# Predicted determinants of nanobody binding to a Psychroflexus putative signal transducing protein

## The target site and the starting interface

The target is a putative signal transducing protein from Psychroflexus, and the binder is a nanobody. The site poses a mixed problem: greasy and aromatic side chains lie among positive and negative charges, so a binder has to bury the first while answering the second. Every structure and outcome below is a structure prediction model's opinion of the interface; none is a laboratory measurement.

Target sequence: MEKIRVYSSKNEIEANGIVRALEEQGIVPHMINKTDSAHAKLFGYIEVYVDHNHQAKAEQVIKDYFK

Starting nanobody sequence: QVQLQESGGGLVQAGGSLRLSCAASGTSYSIFAMGWYRQAPGKEREFVATILSSGVTNYADSVKGRFTISRDNAKNTVYLQMNSLKPEDTAVYYCAVEEQVYSPSEPPKDYWGQGTQVTVSS

Predicted starting complex, target first:
């Protein structure tokens, strides 16, 4: 089943807040810390994935979180 | 192969404004993140601003309130509006993008532009 990345950050506190916001909207999030990845540091190494079917709703939840 | 075309750099007096643009082409994947980095002579490349596909932005403290990042997803283009410019902002500005991934185990692919010079005179 496809998972798509909807958020990336260096800030774990913000990532945890995003995870909780997604759960409140009925979206199952997967938070993954890729600290050892050589490629992760450009846009953050803490990533949040959701089922591909929820991409648009998840992105709106994330956008609203930072308002 | 993603290609990045930067524009909008130049010479401006302190207190002035510039708008940088960066258009991405040559990809069949959506672009997850876009951003700007800069490098002054003798210094390491430093983060300026990023914007995610969701529209979420992040800024370096040194530019908050003066710079605004935005993107046009239809054109795969990112912009940096630079206001209240200071001599300390003088640098080569690099566009960077990261393609979307469709599995947590997939390594993301990052691409850099060739850079555009911004020079702020006092």
């Amino acid at each position: 089943m496809e998972k798509i990345r909807v958020y990336s950050s260096k800030n774990e506190i913000e990532a945890n807040g995003i995870v909780r916001a997604l759960e409140e909207q009925g979206i199952v999030p997967h938070m993954i810390n890729k600290t050892d990845s050589a490629h992760a540091k450009l846009f953050g190494y803490i990533e949040v994935y959701v089922d591909h079917n929820h991409q648009a709703k998840a992105e709106q939840v994330i956008k609203d979180y930072f308002k | 192969q993603v290609q990045l075309q930067e524009s909008g750099g130049g010479l401006v007096q302190a207190g002035g404004s510039l708008r940088l643009s960066c258009a991405a082409s040559g990809t069949s994947y959506s672009i997850f993140a876009m951003g700007w980095y800069r490098q002054a002579p003798g210094k390491e490349r430093e983060f300026v601003a990023t914007i995610l596909s969701s529209g979420v932005t992040n800024y370096a403290d040194s530019v908050k309130g003066r710079f605004t990042i935005s993107r046009d997803n239809a054109k795969n283009t990112v912009y940096l509006q630079m206001n209240s410019l200071k001599p300390e902002d003088t640098a080569v500005y690099y566009c960077a993008v990261e393609e979307q991934v469709y599995s947590p185990s997939e390594p993301p692919k990052d691409y850099w532009g060739q850079g555009t010079q911004v020079t702020v005179s006092s």

Both chains are numbered sequentially from their first residue, so the nanobody numbers do not follow an antibody scheme.

On the target, a strand running from Lys3 to Ser8 lies beside a loop bearing Leu42 and Phe43, and a helix presents Glu59, Ile62 and Phe66. In the starting design, CDR1 meets the strand and Phe43, CDR2 reaches the helix, and CDR3 follows the strand around Arg5. This nanobody is the first working design.

## CDR1 and CDR3 beside the strand and loop

The first mutant combines F32T and V97I. In the binder, Phe32 of CDR1 packs against the target's Arg5, Val6, Tyr7 and Ser8, while Val97, in CDR3, makes only slight contact with Phe43. What the pair does, basically, is reduce predicted binding by a large margin, and the working design stands. The model settles on no reliable placement for the mutant. Threonine has no aromatic ring to cover the strand, a plausible reason, though V97I may share the blame.

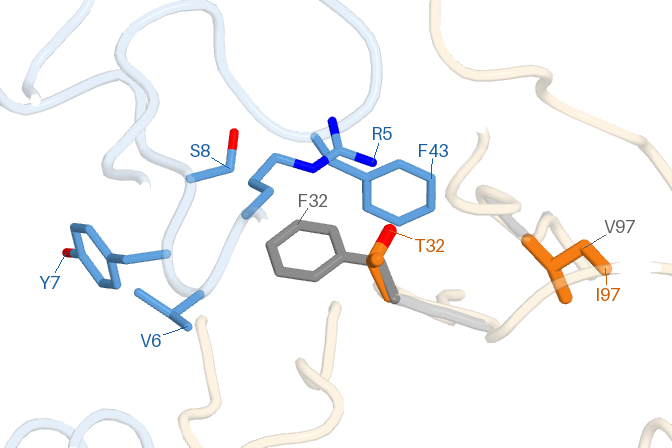
Close-up of F32T and V97I, with the old side chains gray, the new ones orange and the target's Arg5, Val6, Tyr7, Ser8 and Phe43 blue. Only one of the repeated predictions is pictured each time, with dashes for its possible hydrogen bonds; the text follows the consensus of the predictions, so the two can differ.

The next mutant carries M34I and S103Y. Met34 (CDR1) sits at the margin of Phe43, and Ser103 (CDR3) shares a backbone-to-backbone hydrogen bond with the target's Lys3. Of the two, the working design and this mutant, the better predicted binder is the working design, by a wide margin, and it is kept. Tyr103 retains the backbone bond and adds packing on Lys3, Ile32 and Tyr49, but neighboring Pro104 loses its packing on Lys3 and Ile32 and its backbone hydrogen bond to Lys34. The bulky tyrosine probably displaces the proline; the share due to M34I is unknown.

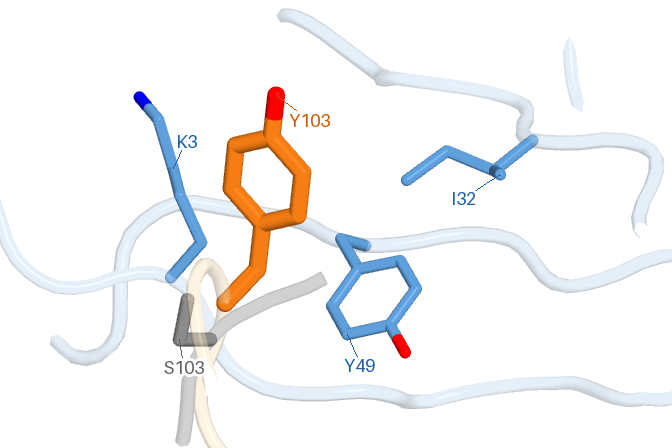
Close-up of S103Y near the target's Lys3, Ile32 and Tyr49.

E106D shortens an acidic CDR3 side chain that comes only loosely near the target's Lys34. For E106D, predicted binding to the target is steady, and the working design is left unchanged. Asp106 keeps the same loose approach, and the negative charge is preserved, which may be why little changes.

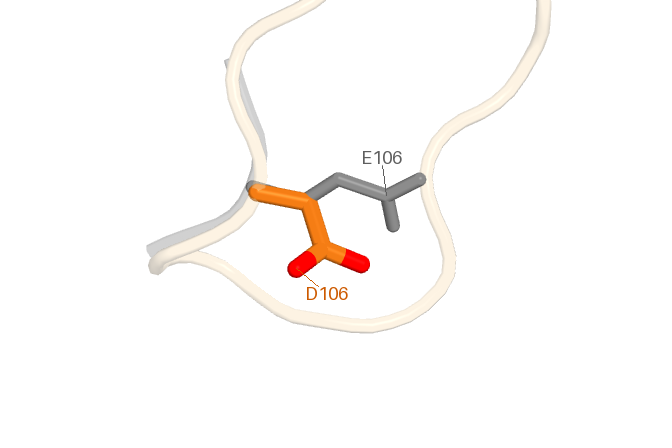
Close-up of E106D, with no target residue close enough to be drawn.

## CDR1 and CDR2 over Tyr7, and CDR3 at Phe43

F32Y and L52S are made together. Phe32 covers the strand as before, and Leu52 of CDR2 packs on the target's Tyr7. What this double edit does, basically, is reduce predicted binding sharply, so neither change is carried forward. No dependable pose emerges. Serine offers Tyr7 far less greasy surface than leucine, a likely cost, but the effect of F32Y cannot be separated from it.

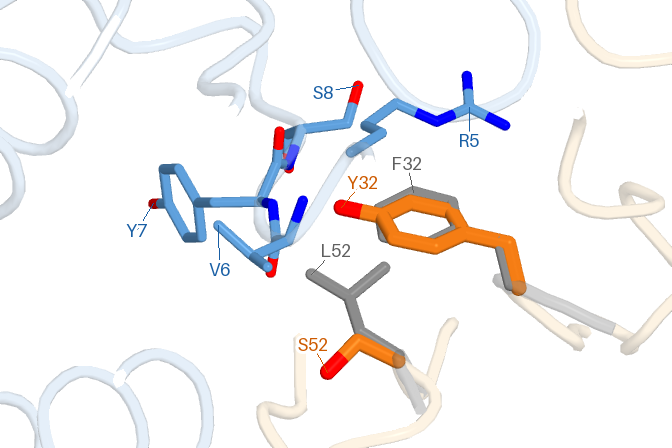
Close-up of F32Y and L52S over the target's Arg5, Val6, Tyr7 and Ser8.

The next mutant pairs F32D with V97K, replacing the same strand-covering phenylalanine and the valine at the edge of Phe43 with charged residues. Of the two, the better predicted binder is again the working design, by far, and it remains in place. The model cannot position the mutant with confidence. Two charged side chains are poor substitutes for greasy ones beside Tyr7 and Phe43, which probably contributes.

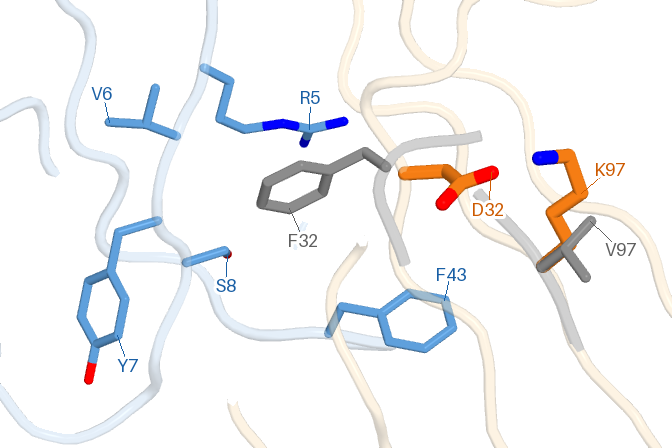
Close-up of F32D and V97K near the target's Arg5, Val6, Tyr7, Ser8 and Phe43.

V97T tests position 97 alone, exchanging valine for a side chain of similar size but greater polarity. For V97T, predicted binding is much lower, and the edit is dropped. Thr97 still only grazes Phe43, just as Val97 does, so the contacts do not explain the size of the loss.

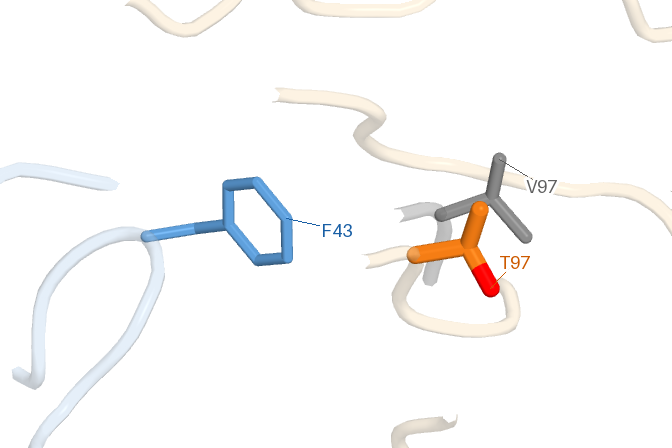
Close-up of V97T beside the target's Phe43.

## CDR3 along Arg5 and the strand

E98G removes an acidic CDR3 side chain that forms a salt bridge with the target's Arg5 and packs on Phe43. What E98G does, basically, is cut predicted binding heavily, and Glu98 stays in the working design. Gly98 keeps only a marginal approach to Phe43, and Pro104 loses its packing on Ile32. The likely reason is that glycine has no charge to pair with Arg5.

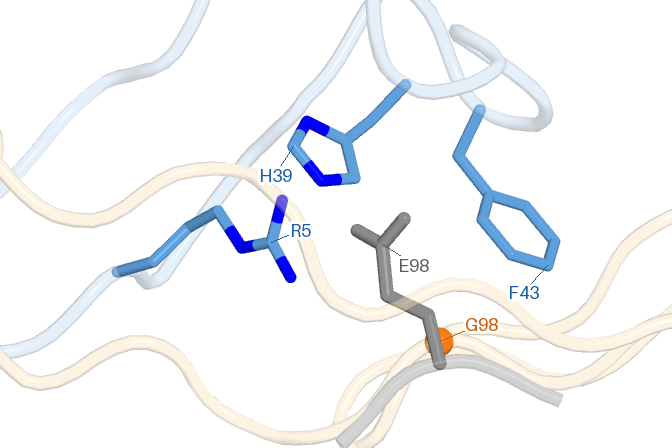
Close-up of E98G near the target's Arg5, His39 and Phe43.

G35A and S103P come together. Gly35 in CDR1 lies at the fringe of Phe43, and Ser103 holds its backbone hydrogen bond to Lys3. Between the working design and this mutant, the better predicted binder is the working design, by a plain margin, and it is retained. Ala35 gains packing on Phe43, but Pro103 has no stable contact with the target, and Val101 no longer packs on Arg5 and Tyr49. Proline's ring limits its backbone hydrogen bonding, which may outweigh the alanine's gain, though the two edits are not isolated.

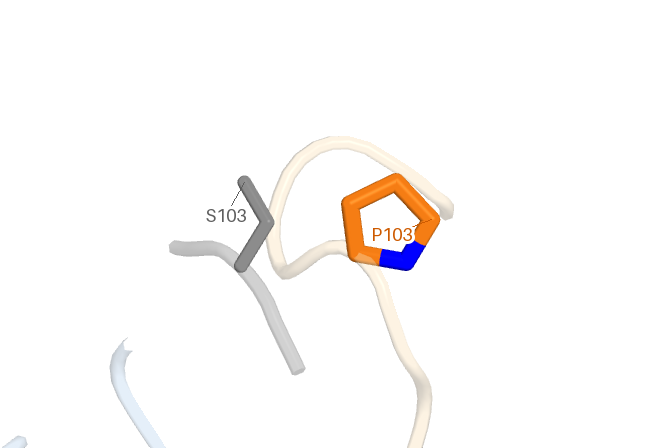
Close-up of S103P, with no target residue close enough to be drawn.

Q100W replaces a CDR3 glutamine that packs on the target's Ile4 and Arg5 and whose side chain hydrogen-bonds to the backbone of Arg5. For Q100W, predicted binding is far lower, and Gln100 is kept. The mutant's pose is not trustworthy enough to read contacts from. Tryptophan is much larger and lacks glutamine's amide, so it probably cannot replace that polar contact.

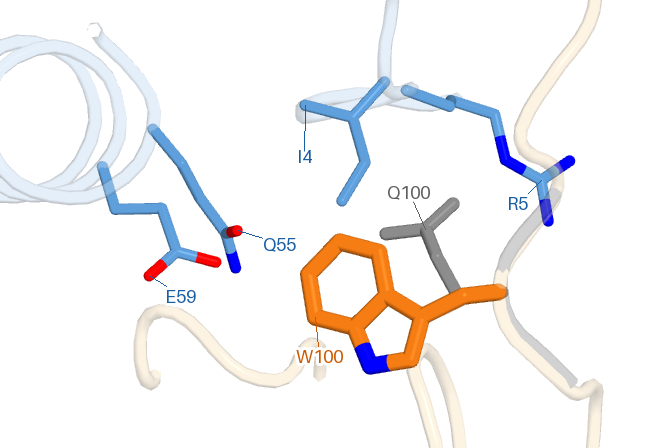
Close-up of Q100W near the target's Ile4, Arg5, Gln55 and Glu59.

## CDR2 on the helix, and position 32 on the strand

V56F enlarges a CDR2 valine that packs on the target's Ile62 and Phe66. What V56F does, basically, is weaken predicted binding by a plain amount, leaving the working design as it is. Phe56 still packs on Phe66 but exchanges Ile62 for Tyr7. The larger ring may be too big for the spot valine fills.

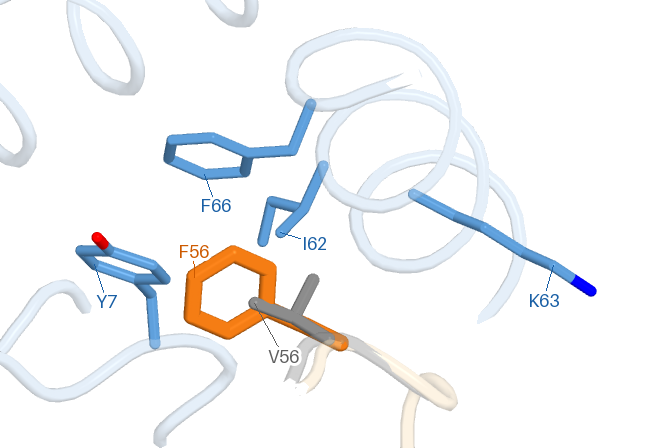
Close-up of V56F near the target's Tyr7, Ile62, Lys63 and Phe66.

F32S changes position 32 on its own, with Phe32 still packed along Arg5, Val6, Tyr7 and Ser8. Of the two, the better predicted binder is the working design, by a large margin, and the serine is not adopted. The pose is again uncertain. Serine is polar but small and without a ring, so it probably leaves the strand poorly covered.

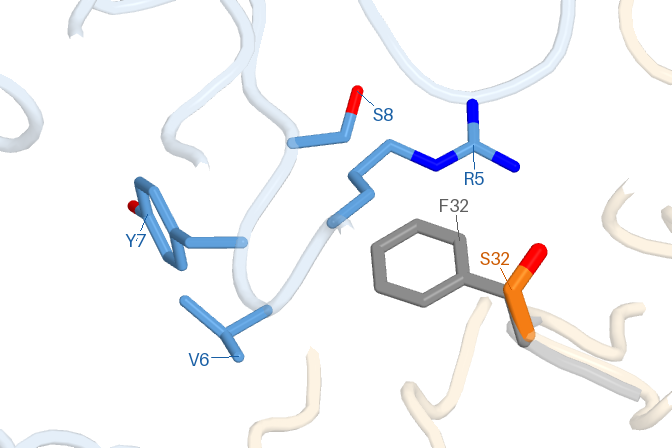
Close-up of F32S over the target's Arg5, Val6, Tyr7 and Ser8.

S53R and Y102R are introduced together. Ser53 of CDR2 hydrogen-bonds to the target's Glu59, and Tyr102 of CDR3 packs on Ile4. For this pair, predicted binding is plainly higher, and both arginines enter the working design. Arg53 now packs on Glu59 and forms a salt bridge with it. Arg102 gives up the Ile4 packing for a loose approach to Glu2 and Lys3, and Val101 loses its packing on Arg5. The new pairing of opposite charges at Glu59 is the likeliest source of the gain, but the edits are not tested apart.

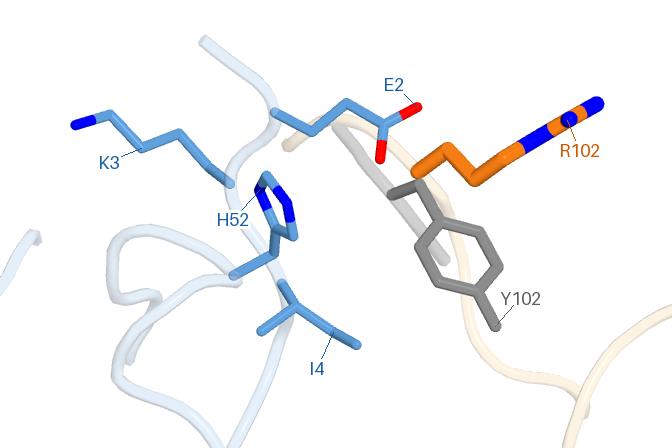
Close-up of Y102R near the target's Glu2, Lys3, Ile4 and His52.

V56I returns to the valine on the helix, adding a single carbon to the side chain. What V56I does, basically, is lower predicted binding by a plain amount, so Val56 remains. Ile56 packs on Ile62 and Phe66 exactly as valine does, so the listed contacts do not account for the loss; slight overcrowding is one possibility.

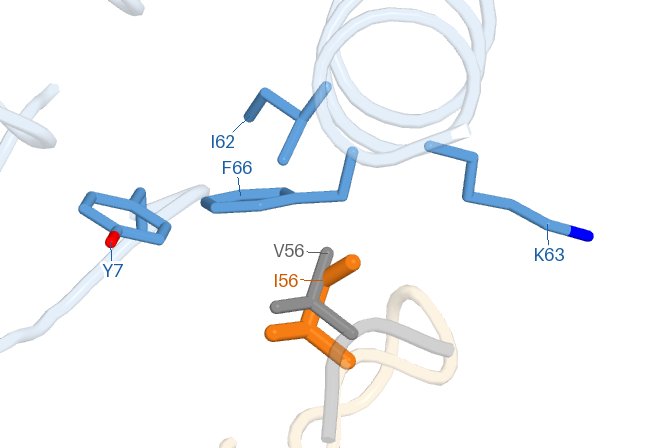
Close-up of V56I near the target's Tyr7, Ile62, Lys63 and Phe66.

## CDR2 at Glu59, CDR1 at Ser8 and the breadth of CDR3

S54D and Q100W are combined. Ser54 of CDR2 packs on Glu59, and Gln100 makes its side-chain hydrogen bond to the backbone of Arg5. Of the two, the better predicted binder is the working design, by far, and neither edit is kept. The model finds no convincing pose. Asp54 would set a negative charge against Glu59, a likely penalty, while Q100W also scores far lower when made alone.

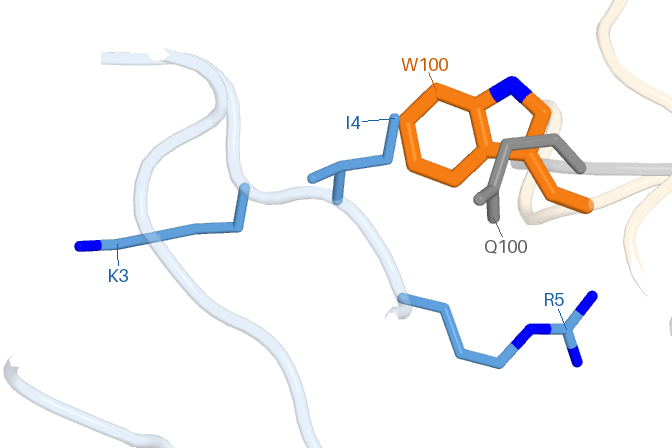
Close-up of Q100W near the target's Lys3, Ile4 and Arg5.

F32H puts a smaller, more polar aromatic ring where Phe32 packs on Arg5, Val6, Tyr7 and Ser8. For F32H, predicted binding is plainly higher, and His32 joins the working design. It packs on Arg5 and Tyr7 and gains a hydrogen bond to Ser8, while the packing on Val6 and Ser8 is no longer seen. Histidine probably suits this place because it combines a ring with polarity.

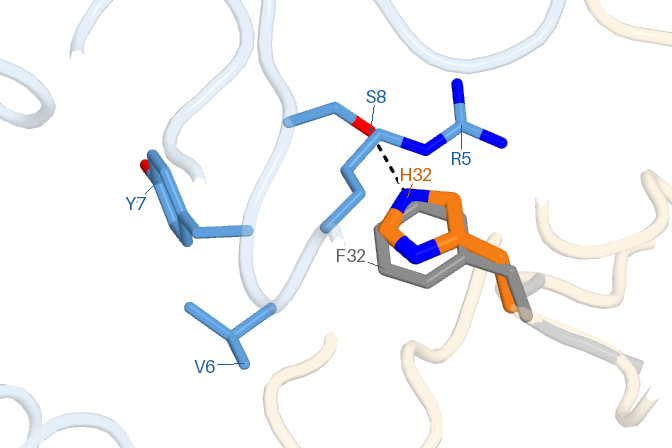
Close-up of F32H near the target's Arg5, Val6, Tyr7 and Ser8.

E98W and R102K are made together. Glu98 holds the salt bridge to Arg5 and packs on Phe43; Arg102 only brushes Lys3. What the pair does, basically, is reduce predicted binding by a large margin, and the working design keeps both residues. No reliable pose is available. Tryptophan has no negative charge to offer Arg5, a probable cause, although R102K is not isolated.

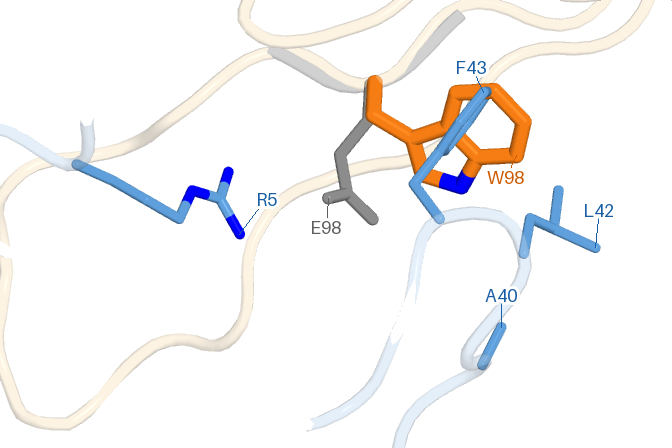
Close-up of E98W near the target's Arg5, Ala40, Leu42 and Phe43.

S54D is now made alone, at the serine that packs on Glu59. Of the two, the better predicted binder is the working design, again by a wide margin, and Ser54 stays. The pose cannot be relied on, but repulsion between Asp54 and Glu59 is a reasonable explanation.

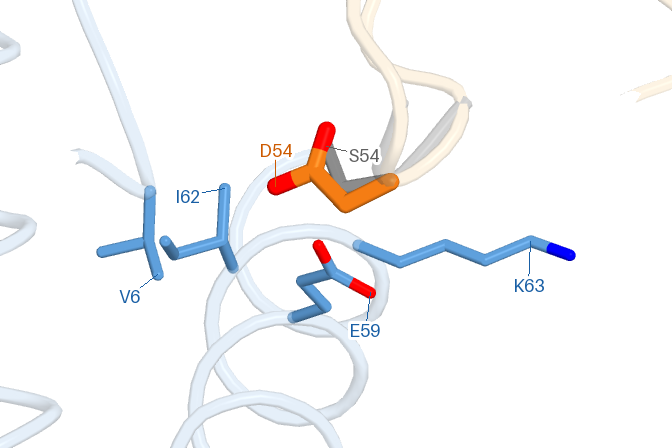
Close-up of S54D near the target's Val6, Glu59, Ile62 and Lys63.

P108W replaces a CDR3 proline that lies loosely near the target's Arg5, His39 and Glu47. For P108W, predicted binding is much lower, and the edit is rejected. The model gives no firm placement; tryptophan's bulk may be hard to accommodate here.

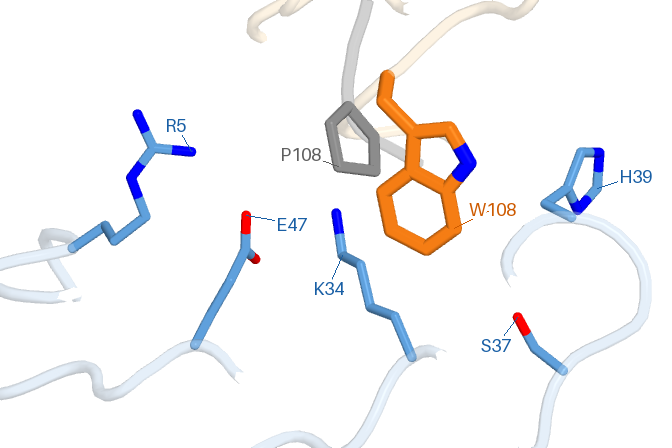
Close-up of P108W near the target's Arg5, Lys34, Ser37, His39 and Glu47.

## The complete interface

The best design overall carries F32H, S53R and Y102R, and its predicted binding is far better than that of the starting nanobody. The model is confident in its interface.

Final nanobody sequence: QVQLQESGGGLVQAGGSLRLSCAASGTSYSIHAMGWYRQAPGKEREFVATILRSGVTNYADSVKGRFTISRDNAKNTVYLQMNSLKPEDTAVYYCAVEEQVRSPSEPPKDYWGQGTQVTVSS

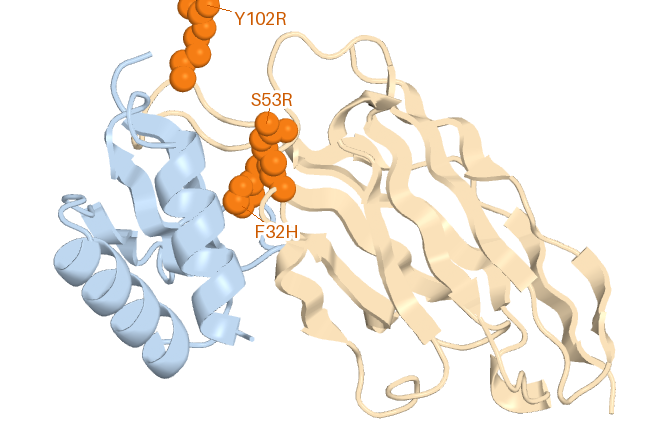
The whole final complex, with the target pale blue, the binder pale orange and the side chains that differ from the start, His32, Arg53 and Arg102, as orange spheres.

## What this target wants from a binder

The predictions favor a binder that matches charge at two points and fits closely between them. Against the target's Arg5, position 98 wants an acidic side chain: glycine loses heavily, and so does tryptophan, though alongside R102K. Against Glu59, arginine at position 53 is favored, with its credit shared with Y102R, while aspartate at position 54 is best avoided.

Position 32 favors histidine, a polar ring over Arg5 and Tyr7 that also reaches Ser8. Serine alone fares badly there; threonine, aspartate and tyrosine fail only in company, so tyrosine in particular remains unsettled. Position 100 favors glutamine, which bonds to the backbone of Arg5, over tryptophan.

On the helix, position 56 prefers valine to either larger greasy residue tried. Position 97 also favors valine over threonine, for reasons the contacts do not reveal. Leu52 on Tyr7 and Ser103 beside Lys3 look worth keeping, but their replacements were tried only with other edits. Bulk at position 108 is predicted to be costly, whereas position 106 tolerates a shorter acid.